# A nanobody against a Brevundimonas DUF1311 protein

The surface covered by this nanobody is helical and rich in charge, with arginines and acidic side chains set among a few aromatic and aliphatic ones. It belongs to a DUF1311 domain-containing protein from an unclassified Brevundimonas. Nothing was tested at the bench: all structures and binding outcomes were computed.

Target sequence: MPVLASLLFGAALMQEKSNLSAAYDACLARARGITVEVRACTSQEHRRQDSRLNATYRELMRRLPESRRAGLRDAQRAWIAFREAECDYRGEQQGGGTLQAVIIDSCWLSFTAERADQLQHALEFEREYGD

Starting nanobody: QVQLVESGGGSVQAGGSLRLSCAASGQFLFSYTIGWFRQAPGKEREGVAALGLSDGSTYYADSVKGRFTVSLDNAKNTVYLQMNSLKPEDTALYYCAASGGSLLDELDEEDFTYWGQGTQVTVSA

Computed backbone of the complex, before any changes:
Amino acid sequence: MPVLASLLFGAALMQEKSNLSAAYDACLARARGITVEVRACTSQEHRRQDSRLNATYRELMRRLPESRRAGLRDAQRAWIAFREAECDYRGEQQGGGTLQAVIIDSCWLSFTAERADQLQHALEFEREYGD
Amino acid sequence: QVQLVESGGGSVQAGGSLRLSCAASGQFLFSYTIGWFRQAPGKEREGVAALGLSDGSTYYADSVKGRFTVSLDNAKNTVYLQMNSLKPEDTALYYCAASGGSLLDELDEEDFTYWGQGTQVTVSA
């Protein structure tokens, strides 16, 4: 049903509160839809989110008791494999070319930022309630 | 999709040095971990060292700590393994490998999806 009603309410939901940086938003604005520049913006933001993910993962590992570390490691291994496979799958739906590359870029960025947030919440929990 | 090409292997006397190179290419390469593994004749392949490309984090096996150093040349997307104070026990076929993310608290070859062809290092007594 109508895109209009979804856009008013769904914009907040479909555009999910951004876990991406203000620098990324500014970069996209300057790119004005030019593919090579959009891809550069996405790549730079992915590097920022990947760094946040890795730092958060390492700190969470350091804080977890030894008995719980294997579970986090296994979850992260599975997530790494999932991201690559899922993003390749989504890219295939677009049939190649520049659009496929942009879809894969965006997919990698979205999953990486989301995973960093998930691990950040887990770390905050450990800082507050862990012993 | 990551592609890896090793070079720099050769023969050297004990106490000598060699530098191995792993030239890497691929989409999202900066998200990957590059690991160095080695396999001596009759032995299982073992992890030696690793470098997380996004943050420069490193891992070293105890047997090589203080003697081997990993580094990155960003301009060339090339990871180096500097091997100093080489011992006959370091004789092996050396591989570089890539994993899609950073899991540097241990170096398990099953986490590495992409592999180079290997380069031979021989250390004479």

Residues are numbered sequentially along each chain, not by an antibody scheme. Each design applied its swaps to the running best, initially the starting nanobody, and was compared with it.

## S54I and D111N

Binder S54 in CDR2 hydrogen-bonded to target D50 and N54, and binder D111 in CDR3 formed a salt bridge with target R77. The design was a poorer predicted binder. I54 lay against target R47 and D50, and N111 held R77 through a neutral hydrogen bond. The new packing probably did not repay the lost polar contacts.

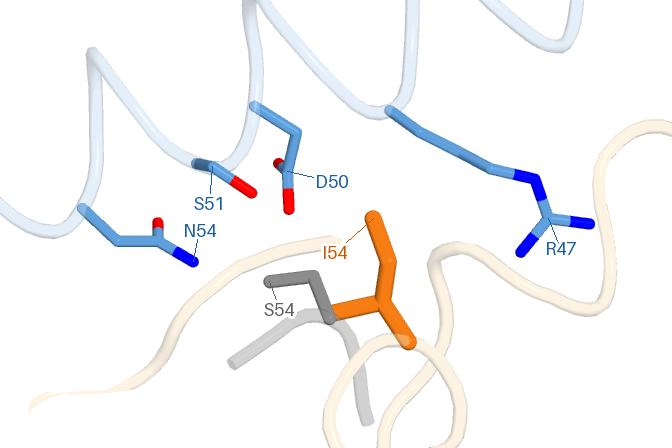
S54I near target R47, D50 and N54, with the old side chain gray, the new one orange and target residues blue. In every panel, a dashed line is a polar contact in that particular model; the discussion ignores those that don't recur across predictions.

## S31N and S57G

Binder S31 in CDR1 grazed target H46, D50, R83 and W108, while binder S57 brushed target R58. Together the swaps gave a poorer predicted binder. N31 hydrogen-bonded to H46 and leaned on W108, and G57 made no lasting contact. The contacts do not explain the decline.

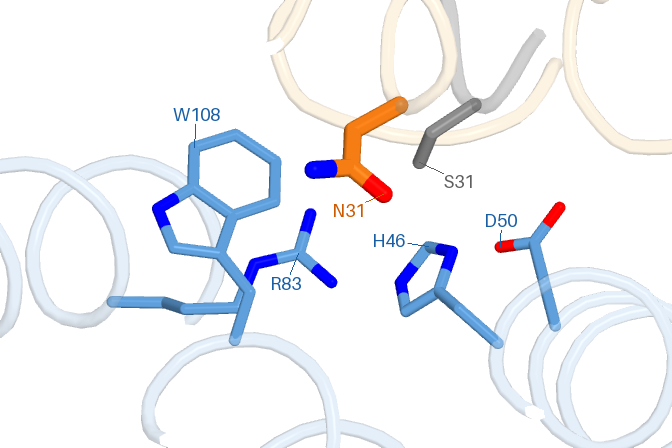
S31N among target H46, D50, R83 and W108.

## S31Q and L53F

Binder S31 again started with only glancing contacts, as did binder L53 beside target R47. This too was a poorer predicted binder. Q31 rested on target H46 and W108, F53 found no partner, and binder F28 lost its hold on target H46, D105 and W108. Glutamine may have competed with F28 for that patch.

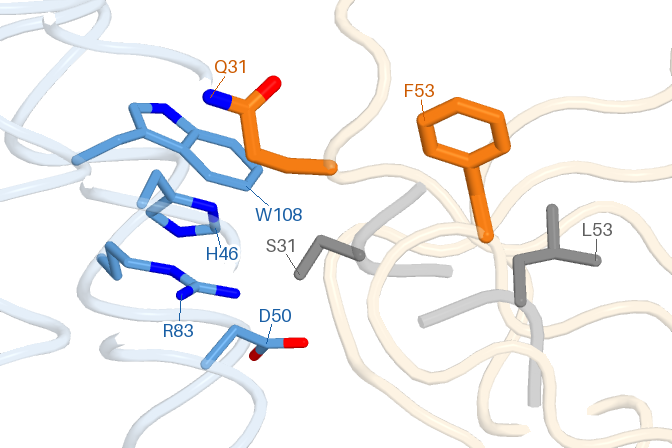
S31Q with target H46, D50, R83 and W108.

## F28I, S31I and L103I

Binder F28 lay against target H46, D105 and W108, with S31 at the edge of that patch; binder L103 had no regular partner. The result was a far poorer predicted binder. None of the isoleucines engaged the target, the nanobody shifted, and binder Y32 and Y114 lost their hydrogen bonds to target E84. Losing the CDR1 foothold plausibly unsettled the rest.

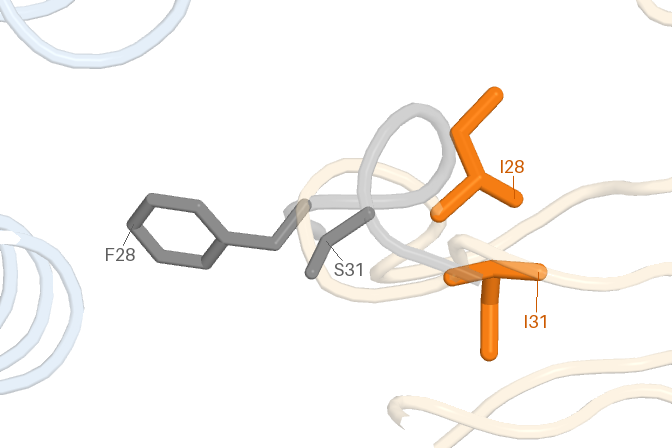
F28I and S31I, with the old binder laid onto the new pose and no target residue near enough to draw.

## D55A and D111Q

Binder D55 and D111 formed salt bridges with target R58 and R77, respectively. Swapping both made a far poorer predicted binder. A55 lost contact, and Q111 merely lay against R77. Neutral side chains cannot balance arginine's charge, which likely accounted for the cost.

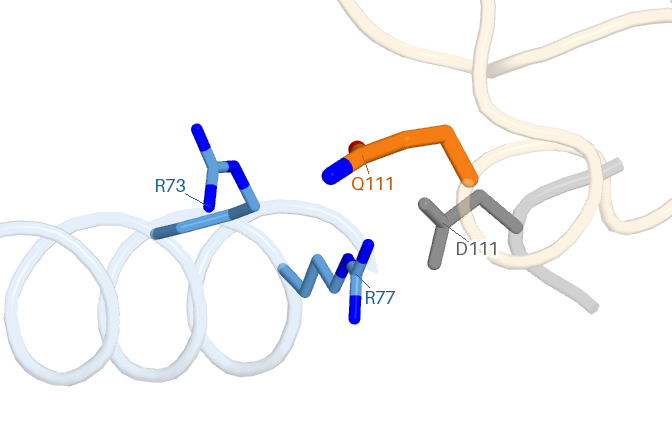
D111Q beside target R73 and R77.

## S102D and D111T

Binder S102 in CDR3 hydrogen-bonded to target N54, and binder D111 paired with target R77. The design came out a poorer predicted binder. D102 kept the bond to N54 but brought negative charge near target D50, while T111 scarcely reached R77. Repulsion, the missing salt bridge or both could have been responsible.

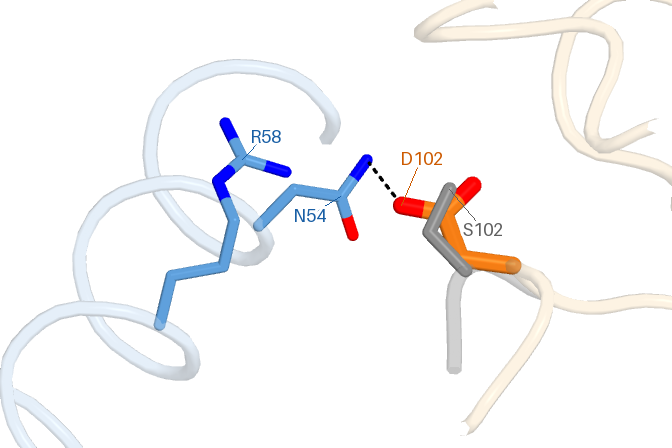
S102D with target N54 and R58.

## F28Y and S54M

Binder F28 covered target H46, D105 and W108, and binder S54 bonded to target D50 and N54. This design was a better predicted binder and became the running best. Y28 kept the ring contacts, reached target I104 and hydrogen-bonded to H46. M54 lay across target H46, R47 and D50, with a backbone hydrogen bond to R47. An added hydroxyl and a long, flexible side chain probably covered the surface more fully, though their contributions cannot be separated.

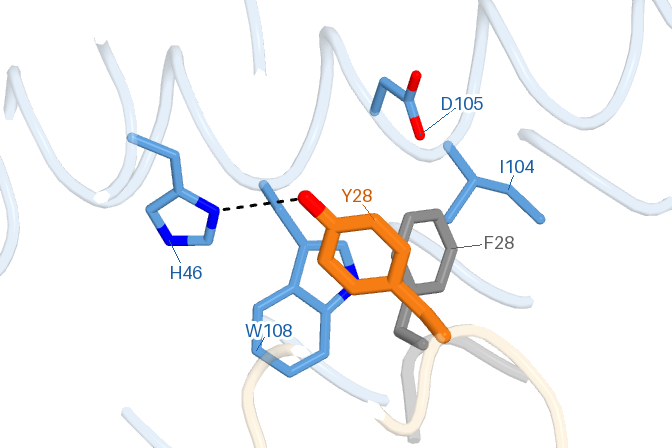
F28Y with target H46, I104, D105 and W108, the old binder laid onto the new pose.

## S31Q, G101I and S102H

In the new running best, binder S31 touched target W108, G101 skimmed target I80 and R83, and S102 hydrogen-bonded to target D50 and N54. The swaps produced a far poorer predicted binder. Q31 stayed on W108, I101 met target Q76 and I80, and H102 touched N54 without either bond. The nanobody moved, and binder Y28 left target H46 and D105, suggesting that the added bulk pushed it out of place.

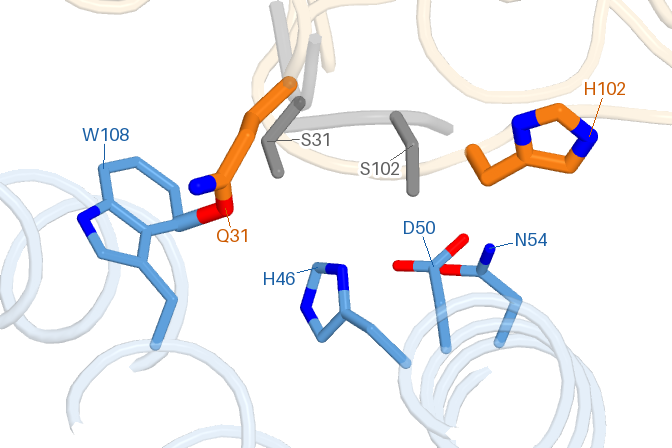
S31Q and S102H with target H46, D50, N54 and W108.

## S102G and L103E

Binder S102 bonded to target D50 and N54, while binder L103 now rested against target N54, Y57 and R58. This was a far poorer predicted binder, and it could not be placed reliably on the target. Removing a hydroxyl and charging a hydrophobic contact may both have hurt.

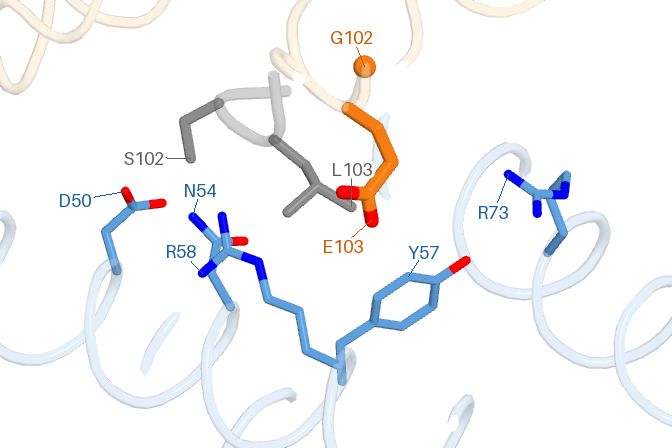
S102G and L103E laid onto the earlier pose, near target D50, N54, Y57 and R58.

## F30K and G101E

Binder F30 lay against target S43 and R47, and binder G101 passed lightly over target I80 and R83. A far poorer predicted binder resulted, with no trustworthy binding position. Lysine could have repelled R47, and glutamate may have lacked room where glycine had been.

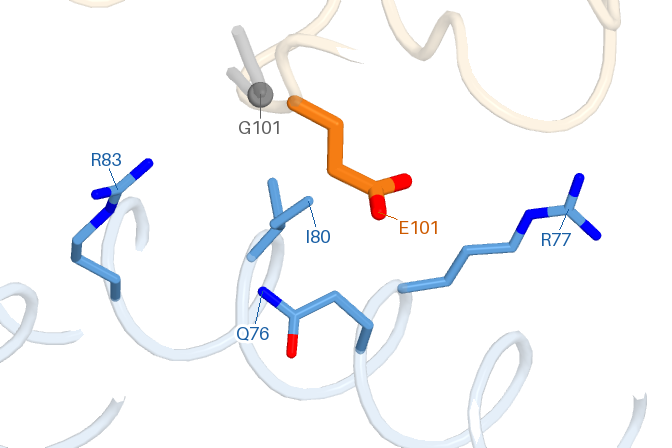
G101E laid onto the earlier pose, near target Q76, R77, I80 and R83.

## Y32W, G101H and Y114R

Binder Y32 and Y114 both hydrogen-bonded to target E84, Y32 also touched target W108, and G101 skimmed target I80 and R83. The design was a far poorer predicted binder. W32 kept its packing without the hydrogen bond, H101 met I80, and R114 formed salt bridges with target E84 and D88. Those charge pairs apparently could not offset the lost tyrosine hydroxyls or the bulk at binder position 101.

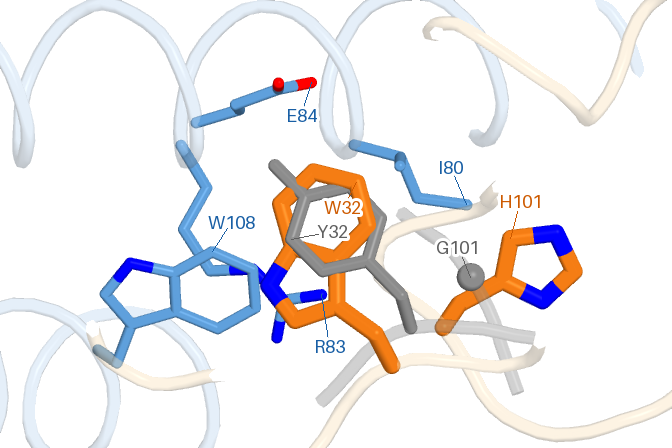
Y32W and G101H with target I80, R83, E84 and W108.

## M54R, G100D and L103G

Binder M54 spanned target H46, R47 and D50, the G100 backbone bonded to target R83, and L103 touched target N54, Y57 and R58. Changing all three gave a far poorer predicted binder whose placement was uncertain. Possible causes included positive charge beside R47, crowding at the former glycine and lost leucine packing.

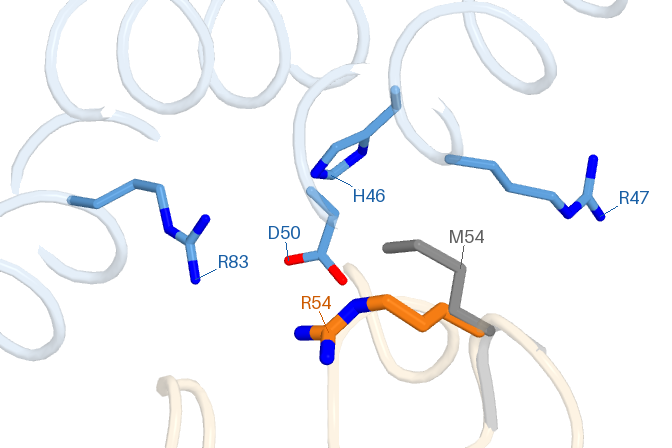
M54R laid onto the earlier pose, near target H46, R47, D50 and R83.

## Y28W, F30Q and M54Q

Binder Y28 occupied the patch between target H46 and W108, while binder F30 and M54 both lay against target R47. The outcome was a far poorer predicted binder. W28 made broad contact and hydrogen-bonded to target D105, but Q30 disengaged and Q54 touched only R47. Thinner hydrophobic cover around that arginine was a likely cause.

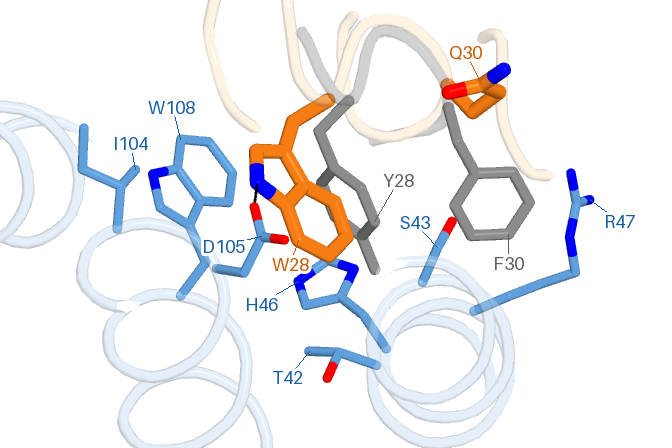
Y28W and F30Q with target S43, H46, R47, D105 and W108, the old binder laid onto the new pose.

## G52Y, S102R and D108R

Binder G52 had no lasting contact, S102 bonded to target D50 and N54, and binder D108 formed a salt bridge with target R77. The design was a better predicted binder and took over as the running best. Y52 lay against D50 and hydrogen-bonded to it, R102 rested on N54, and binder R108 on R77. The new arginines sat near like charges, target R58 and R77, and binder E110 and Y114 lost their links to target R77 and E84. Tyrosine's new contact may have outweighed these costs, but it was never tested alone.

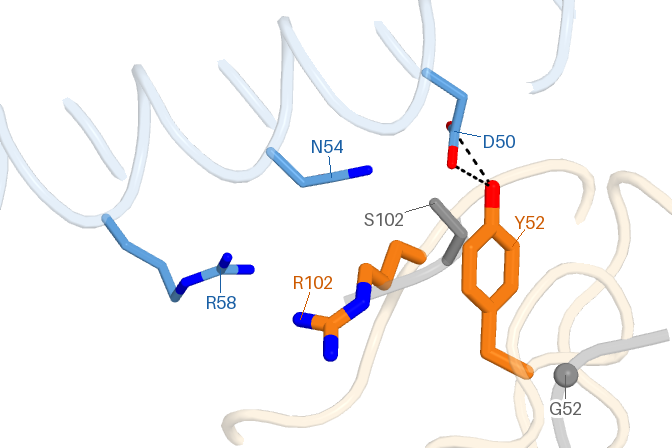
G52Y and S102R with target D50, N54 and R58.

## Y28S, S99R and G100D

Binder Y28 covered target H46, I104, D105 and W108, S99 brushed target I80 and E84, and the G100 backbone bonded to target R83 and E84. This made a far poorer predicted binder, with no dependable model of the complex. Serine was probably too short to reach its patch, and the larger CDR3 residues may have obstructed close approach.

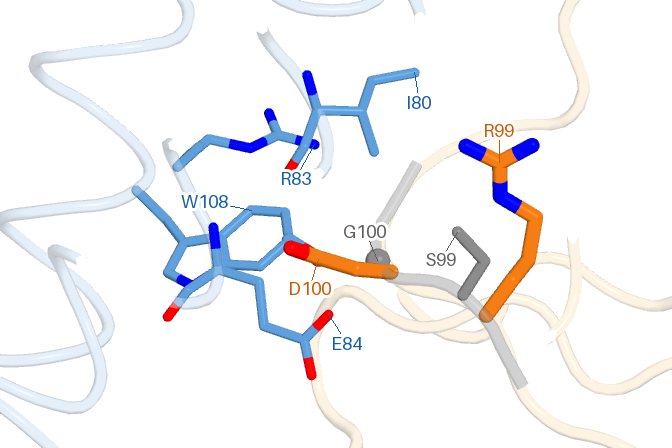
S99R and G100D near target I80, R83, E84 and W108.

## Y28Q and L103I

Binder Y28 hydrogen-bonded to target H46 while covering its usual patch, and binder L103 by now touched target I80. The pair yielded a better predicted binder, the new running best. Q28 hydrogen-bonded to target D105 and lay against target W108, so a ring was not essential there. I103 made no lasting contact, but binder L104 gained target Y57 and binder Q27 gained target I104. Better seating of these neighbours may have helped.

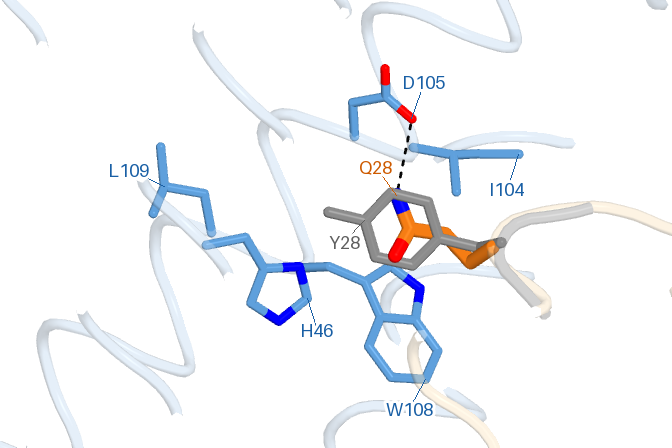
Y28Q with target H46, I104, D105 and W108.

## S31W and G100R

Binder S31 touched target W108, and the binder's G100 backbone bonded to target R83. The design was a far poorer predicted binder. W31 met target S43 and H46, while R100 lay on W108 and formed a salt bridge with target D105. The nanobody shifted, and binder Q27 and Q28 lost their contacts, probably displaced by the large newcomers.

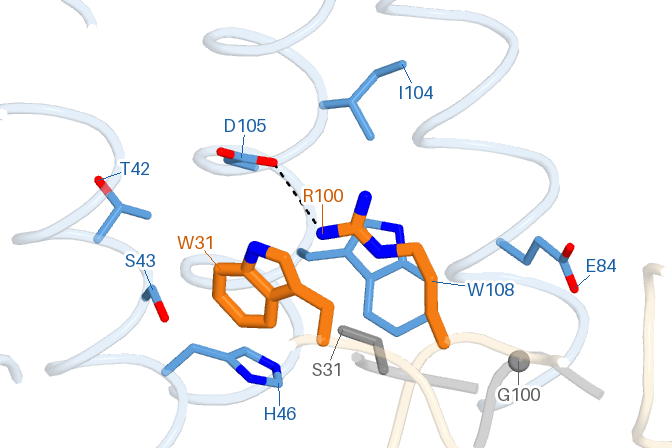
S31W and G100R with target S43, H46, D105 and W108.

## G100D and L104V

Binder G100 bonded to target R83 through its backbone, and binder L104 nestled among target Y57, R73, Q76, R77 and I80. These swaps gave a far poorer predicted binder. D100 formed a salt bridge with R83 but sat near negatively charged target E84. The shorter V104 reached only Y57 and R77, and binder D105 lost its salt bridge to R77. Repulsion and reduced packing probably both contributed.

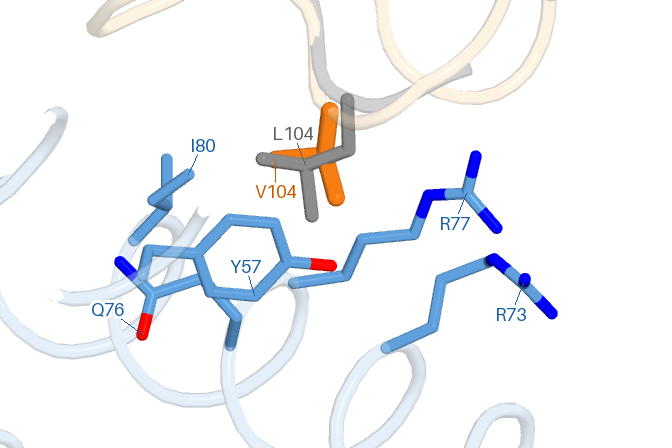
L104V among target Y57, R73, Q76, R77 and I80.

## What this target wants from a binder

The best design overall emerged from Y28Q and L103I. It carried F28Q, G52Y, S54M, S102R, L103I and D108R relative to the start, and was a far better predicted binder with a confidently modelled interface.

Final nanobody: QVQLVESGGGSVQAGGSLRLSCAASGQQLFSYTIGWFRQAPGKEREGVAALYLMDGSTYYADSVKGRFTVSLDNAKNTVYLQMNSLKPEDTALYYCAASGGRILDELREEDFTYWGQGTQVTVSA

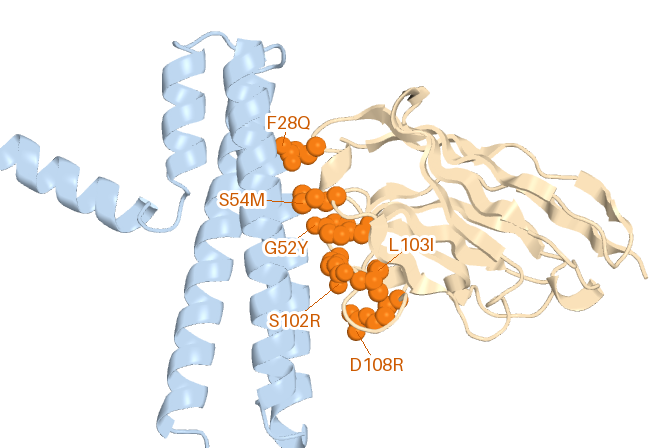
The final complex, with the target pale blue, the binder pale orange and side chains that differ from the start as orange spheres.

Because swaps always came in groups, the lessons for single positions are inferences. The predictions favored hydrophobic cover over target H46 and R47 from binder F30 and M54, and a leucine at binder 104 among target Y57, R73, Q76, R77 and I80. At binder 28 they favored a side chain that both reached target W108 and formed a hydrogen bond, as glutamine and tyrosine did, although the design with tryptophan fared poorly.

Among polar contacts, the predictions favored tyrosines at binder 32 and 52, facing target E84 and D50, and aspartates at binder 105 and 111, facing target R73 and R77. Charge matching alone was an unreliable guide, since the best design tolerated arginines at binder 102 and 108 near like charges.

Above all, the predictions favored keeping binder S31, G100 and G101 small. Every design that enlarged one of them was a poorer predicted binder, even when it gained a hydrogen bond or salt bridge. They also argued against removing the charge at binder 111, and against new contacts that came at the cost of established ones.